# An antibody Fv against an aphid nucleoplasmin-like domain

How does a binder cover hydrophobic side chains that lie among charged ones? This site on a nucleoplasmin-like domain-containing protein from Aphidinae mixes phenylalanines with acidic residues along a helix, then runs into a loop bearing basic and polar groups. Burying a ring is generally favorable, but taking water away from a nearby charge is costly unless a polar partner replaces it.

Target sequence: MDSLKLTLTTQTGVQFISIGDLTVDRAYPILKMVNKDTQYGRAIICTLEADEGTHLEAYLPKSVQLEDDEIFEFNARTNKNLKLIYKGQWRRAFNITFE

Starting Fv: VH: EVQLVQSGAEVKKPGASVKVSCKASGYDSKRLSMHWVRQAPGQGLEWIGGIYPLINSTIYRRKFQGRVTMTADTSTSTVYMELSSLRSEDTAVYYCARLSALRFPYWGQGTLVTVSS VL: DVQVTQSPSSLSASVGDRVTITCRSSQSTESDGGKNILSWYLHKPGKAPQLLIYEATKRQSGVPDRFSGSGSGTDFTLTISSLQPEDFATYYCMQYWKDLYTFGQGTKVEIK

All structures and binding outcomes here come from computation, not experiment. The prefixes H: and L: mark the binder's heavy and light chains, and residues without a prefix belong to the target. Numbering is sequential along each chain, not by an antibody scheme. Each variant is built on the running best, initially the starting Fv, and compared with it.

## The heavy-chain loops along the helix

The first variant, L to V at position H:99, scores below the running best. In CDR-H3, the leucine rests against E73 on the target helix, whereas the valine variant cannot be placed reliably. Valine is shorter and branches closer to the backbone, so it may lose some reach in this setting.

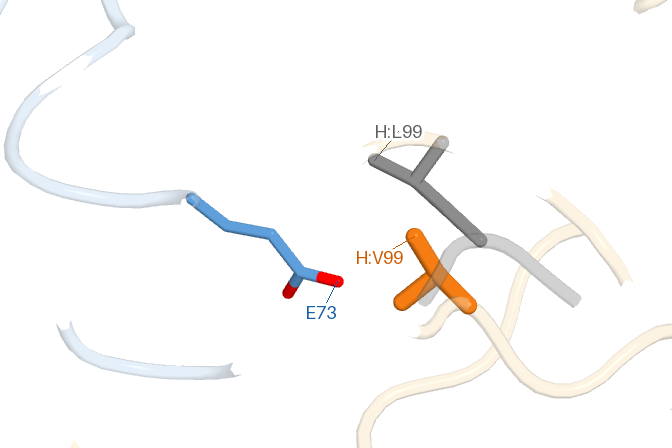
L to V at H:99 beside E73, with the old side chain gray, the new one orange and target residues blue. Each close-up shows one of several predicted models, with close polar atoms joined by dashes; the text counts only contacts that most of the models share.

Y to K at position H:52 underperforms in silico. This CDR-H2 tyrosine lies against R77, and an aromatic face is a good partner for arginine. The lysine variant has no dependable binding geometry, but replacing a ring with a positive charge beside R77 plausibly introduces repulsion.

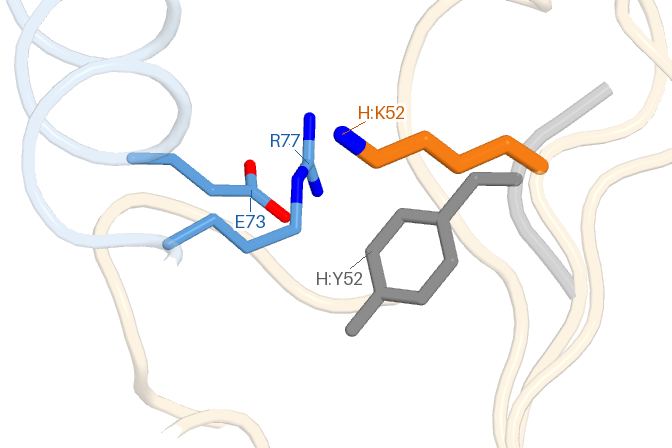
Y to K at H:52 near E73 and R77, overlaid on the earlier design's pose.

A to P at position H:101 is predicted to be damaging. The small CDR-H3 alanine fits against D69 and F72. Where proline would sit is uncertain, though its ring restricts the backbone and removes an amide hydrogen, either of which could distort the loop.

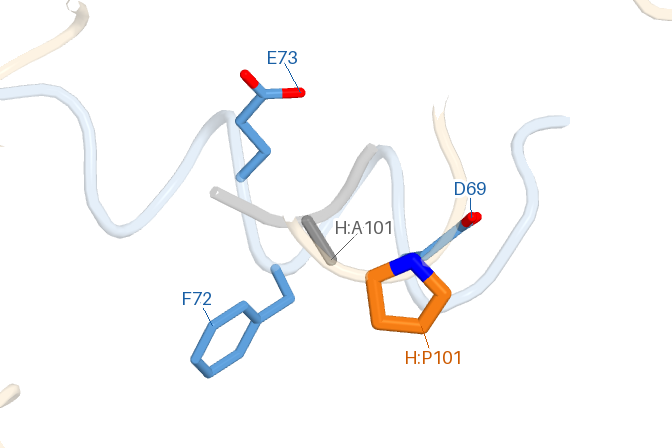
A to P at H:101, with target residues D69, F72 and E73.

Combining Y to K at position H:52 with L to N at position H:99 ranks worse. The original side chains cover R77 and E73, respectively, and no trustworthy arrangement emerges for their polar replacements. Lost packing is a reasonable explanation, but the asparagine's share is unknown.

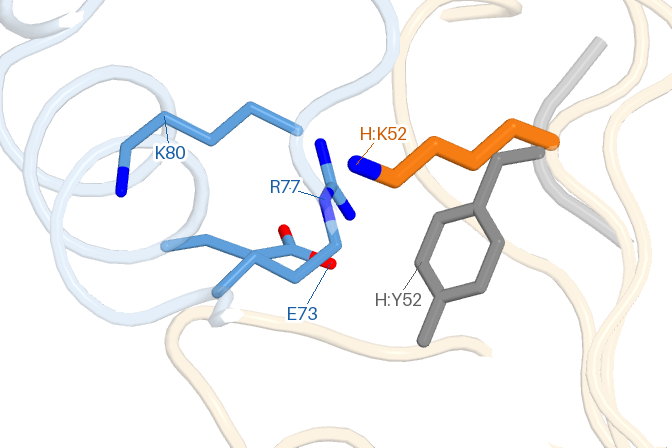
Y to K at H:52 with E73, R77 and K80, superimposed on the earlier pose.

A to P at position H:101 together with G to D at position L:33 is predicted to destabilize the complex. The CDR-L1 glycine has no lasting target contact, while the alanine meets D69 and F72. The variant's placement is unresolved, and since proline alone already underperforms, little can be inferred about the aspartate.

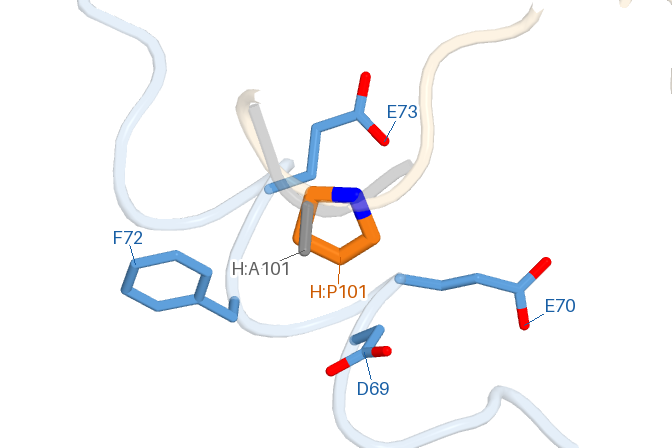
A to P at H:101 among D69, E70, F72 and E73, laid over the earlier pose.

## The edges and middle of the site

The pairing of R to L at position H:31 and D to T at position L:99 scores below the running best. At one edge, the CDR-H1 arginine forms a salt bridge with E70 and a hydrogen bond to the Q65 backbone. At the other, the CDR-L3 aspartate hydrogen-bonds to the backbone of T78 and N79. The new contacts are uncertain, but leucine cannot supply arginine's polar interactions and threonine lacks aspartate's charge, so either could contribute.

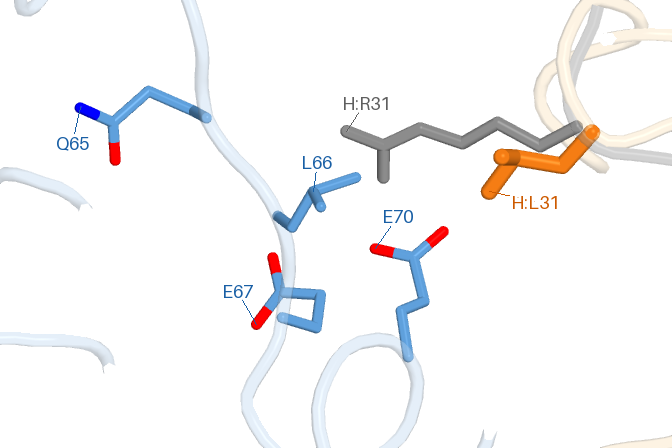
R to L at H:31 near Q65, L66, E67 and E70, shown on the earlier pose.

S to K at position H:33 plus L to H at position H:102 ranks far worse. The CDR-H1 serine only grazes E73, whereas the CDR-H3 leucine sits against F72, E73 and A76. The model settles on no clear complex. Lysine may crowd a small space, and histidine may suit the leucine's patch poorly, but the effects cannot be separated.

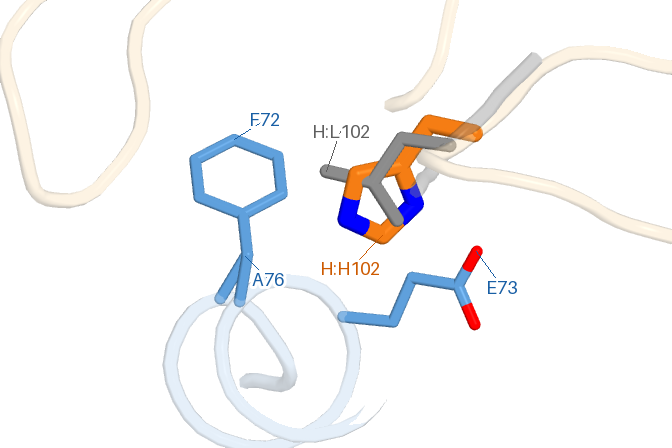
L to H at H:102, with target residues F72, E73 and A76.

S to D at position H:33 underperforms in silico. Although the serine's contact with E73 is marginal, an aspartate here could bring like charges together. That remains an inference, because the variant's orientation is poorly defined.

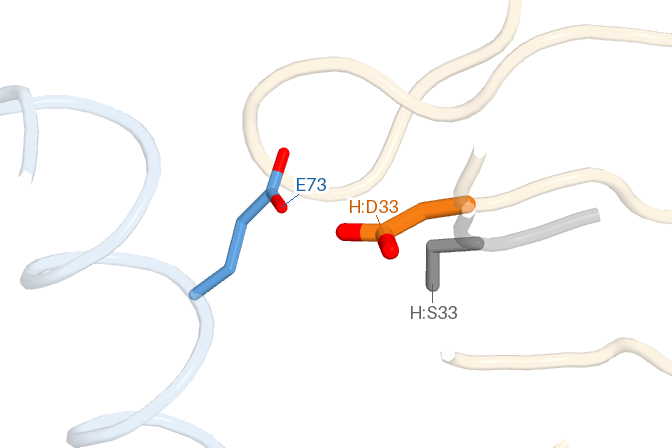
S to D at H:33 beside target residue E73.

Y to R at position H:52 is predicted to be strongly damaging. The ring that lies against R77 is gone, and no reliable binding mode takes its place. With lysine also unfavorable, this position seems to prefer an aromatic side chain to a long cation, even with acidic E73 nearby.

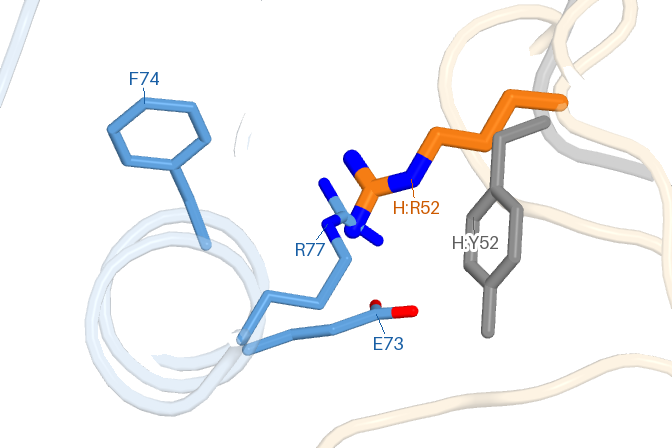
Y to R at H:52 near E73, F74 and R77, overlaid on the earlier pose.

## The CDR3 loops

A variant carrying R to Y at position H:103 and Y to T at position L:96 ranks worse. The CDR-H3 arginine just brushes D69, and the CDR-L3 tyrosine hydrogen-bonds to the A76 backbone. Neither replacement can be located with confidence. Threonine is probably too short for that bond, though losing a positive charge near D69 could also matter.

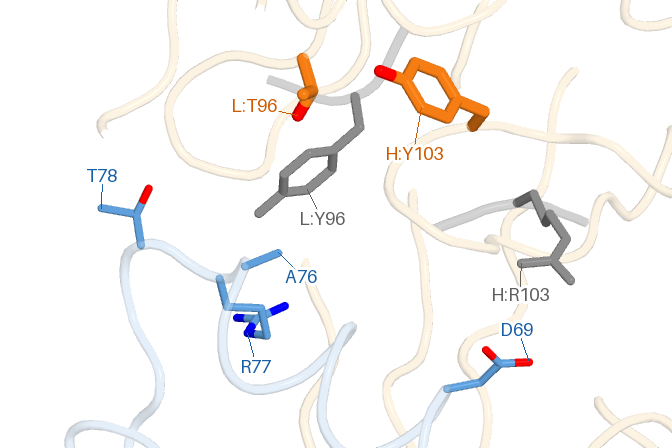
Y to T at L:96 and R to Y at H:103, with D69, A76, R77 and T78.

A to K at position H:101 scores below the running best. Lysine might seem a natural partner for D69, but the prediction is too uncertain to support such a pairing. Taken with the proline result, this suggests that the spot against D69 and F72 suits a small residue with an ordinary backbone.

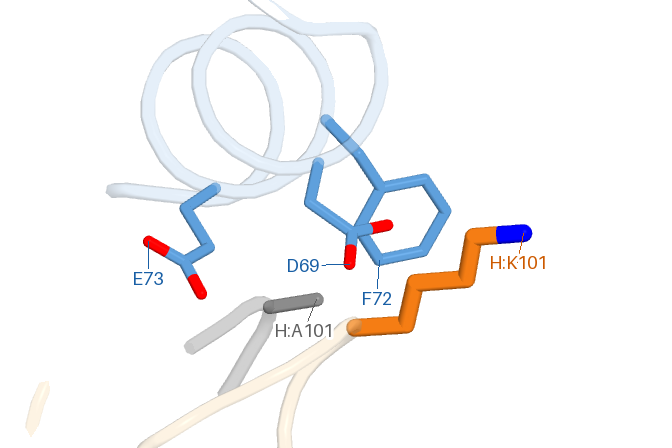
A to K at H:101, with target residues D69, F72 and E73.

L to K at position H:99 underperforms by a wide margin in silico. Leucine's packing against E73 gives way to an ill-defined interface. As at H:101, a neighboring acid is not enough to favor lysine, perhaps because partly burying the charge costs more than a salt bridge would return.

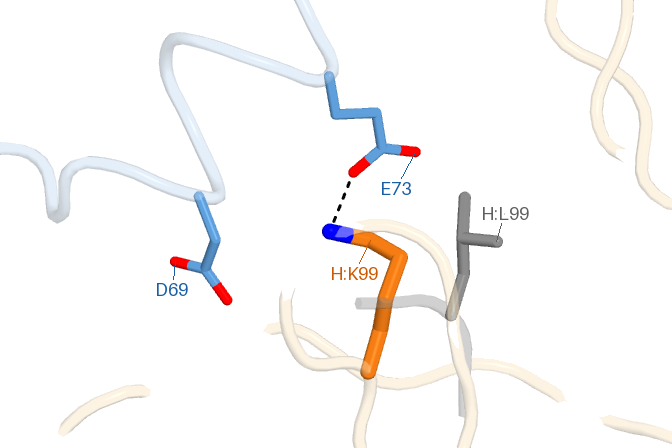
L to K at H:99 near target residues D69 and E73.

Y to H at position L:96 is predicted to destabilize the complex. Histidine keeps a ring capable of hydrogen bonding but is shorter than tyrosine, and its placement is unclear. Like threonine, it may fail to reach the A76 backbone.

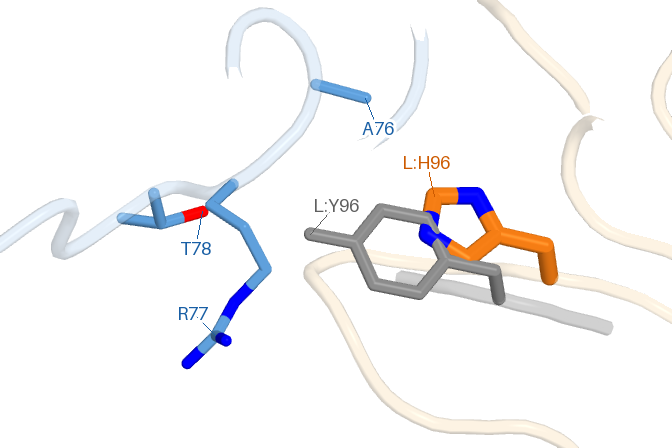
Y to H at L:96, with target residues A76, R77 and T78.

S to N at position H:100 outperforms the running best in silico and is carried forward. Both side chains only skim D69, so the direct contact does not explain the gain. Elsewhere, H:S29 gains a hydrogen bond to E70, and H:L32 settles against D69 and E70. Meanwhile, packing is lost between H:A101 and D69, H:L102 and E73, and L:K35 and F72. The substitution may shift how the Fv sits, bringing CDR-H1 closer to the helix.

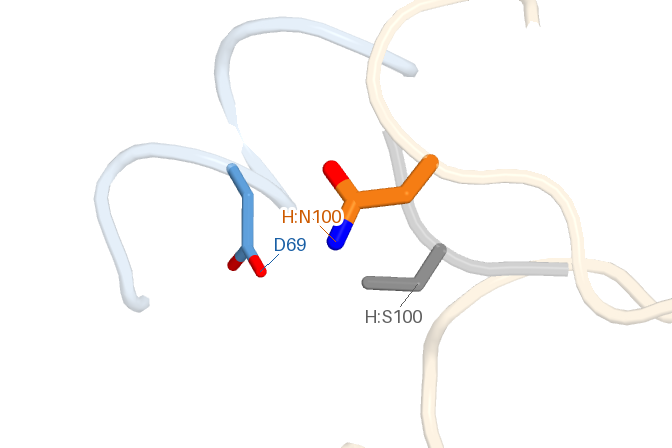
S to N at H:100 beside target residue D69.

## The loop beyond the helix

I to E at position H:59 is predicted to be advantageous and joins H:N100 in the running best. The CDR-H2 isoleucine has no consistent target contact, whereas glutamate forms a salt bridge with R77. That arginine also gains a hydrogen bond from H:Y52 and a salt bridge with L:D99. A guanidinium group can engage several partners at once, so the new carboxylate plausibly helps hold R77 between the two chains.

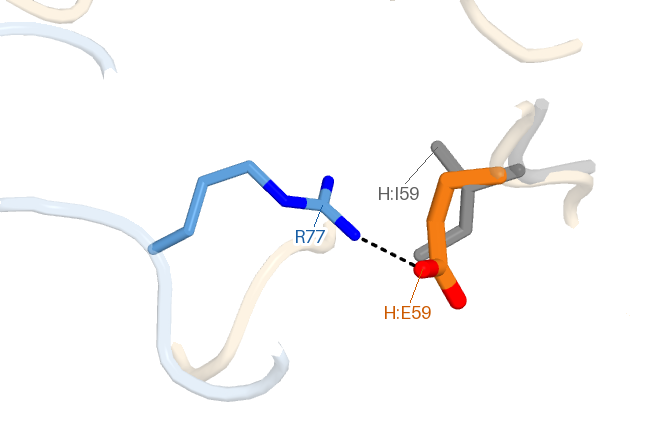
I to E at H:59 beside target residue R77.

I to T at position H:55 combined with L to V at position H:99 scores above the running best, and both substitutions are kept. Just before this change, the CDR-H2 isoleucine contacts F74, R77 and L82. Threonine instead lies against F74, N81 and L82, while the valine retains only a glancing contact with E73. Nearby, H:L54 now meets F74, and H:S57 rests against N81 and hydrogen-bonds to R77, which loses its hydrogen bond with H:Y52.

The smaller, more polar threonine may let CDR-H2 fit more closely. Valine alone underperforms in the starting Fv, but the background has since changed and threonine is never tested alone, so neither can take the credit.

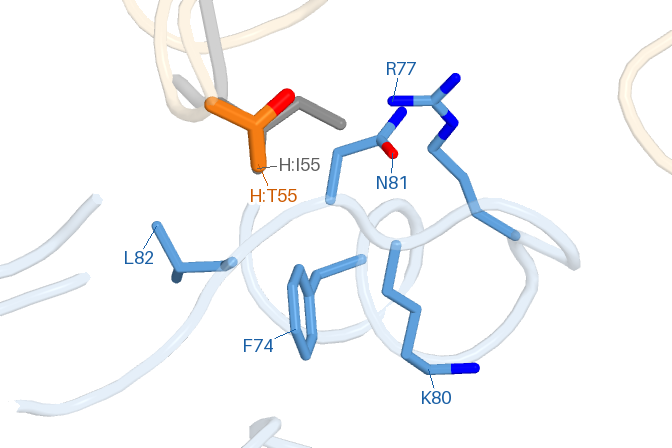
I to T at H:55, with target residues F74, R77, K80, N81 and L82.

V to N at position H:99 with D to Q at position L:99 ranks far worse, leaving the running best unchanged. The valine hardly reaches E73, but the aspartate is extensively engaged: it lies against R77 and T78, pairs with the charge of R77, and hydrogen-bonds to N79 and to the backbone of T78 and N79. The variant yields no convincing arrangement. A longer, neutral glutamine could disrupt this network, although asparagine at H:99 appears in another unfavorable pair and may share the blame.

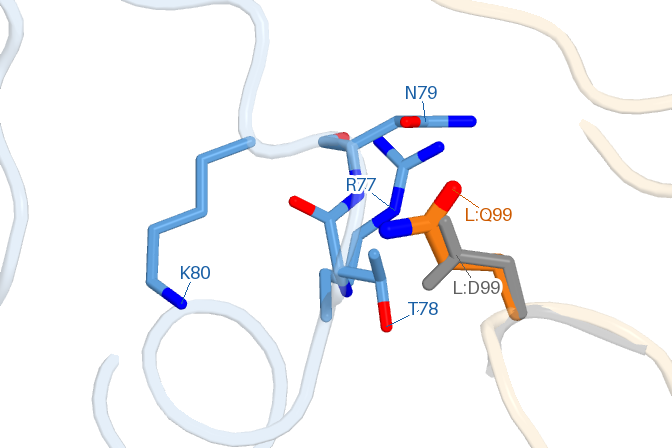
D to Q at L:99 near R77, T78, N79 and K80, superimposed on the earlier pose.

## The interface as a whole

The overall best design carries I to T at H:55, I to E at H:59, L to V at H:99 and S to N at H:100. It ranks far better than the starting Fv, and its interface is predicted with confidence.

Final Fv: VH: EVQLVQSGAEVKKPGASVKVSCKASGYDSKRLSMHWVRQAPGQGLEWIGGIYPLTNSTEYRRKFQGRVTMTADTSTSTVYMELSSLRSEDTAVYYCARVNALRFPYWGQGTLVTVSS VL: DVQVTQSPSSLSASVGDRVTITCRSSQSTESDGGKNILSWYLHKPGKAPQLLIYEATKRQSGVPDRFSGSGSGTDFTLTISSLQPEDFATYYCMQYWKDLYTFGQGTKVEIK

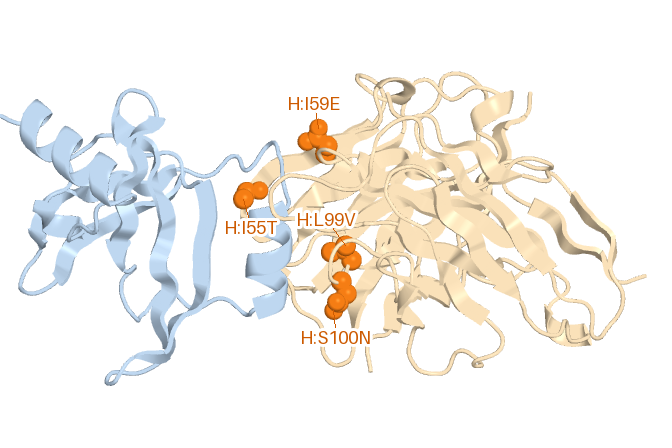
The final complex, with the target pale blue, the binder pale orange and side chains that differ from the start as orange spheres.

The predictions favor complementary charges at the two ends of the helix. At the acidic end, H:R31 pairs with E70 and bonds to the Q65 backbone, while H:S29 also bonds to E70. At the other end, R77 is best served by acids at H:59 and L:99, a hydroxyl at H:57 and an aromatic ring at H:52. Exposed target backbone offers further holds, for tyrosine at L:96 and aspartate at L:99.

Between these anchors, the favored side chains are uncharged and mostly compact. H:A101 and H:L102 cover F72, helped by L:K35, whose contact is present again in the final model. H:L54 and H:T55 cover F74, H:L32 lies along the helix acids, and the small H:S33 hydrogen-bonds to E73. H:99 suits an aliphatic residue whose best size may depend on its surroundings, and asparagine is preferred to serine at H:100 despite little direct contact.

The predictions argue against lysine or arginine at H:52, lysine at H:99 or H:101, proline at H:101, aspartate at H:33 and a shorter side chain at L:96. Although the helix is acidic, they favor covering its middle with close-fitting neutral residues over adding positive charge there.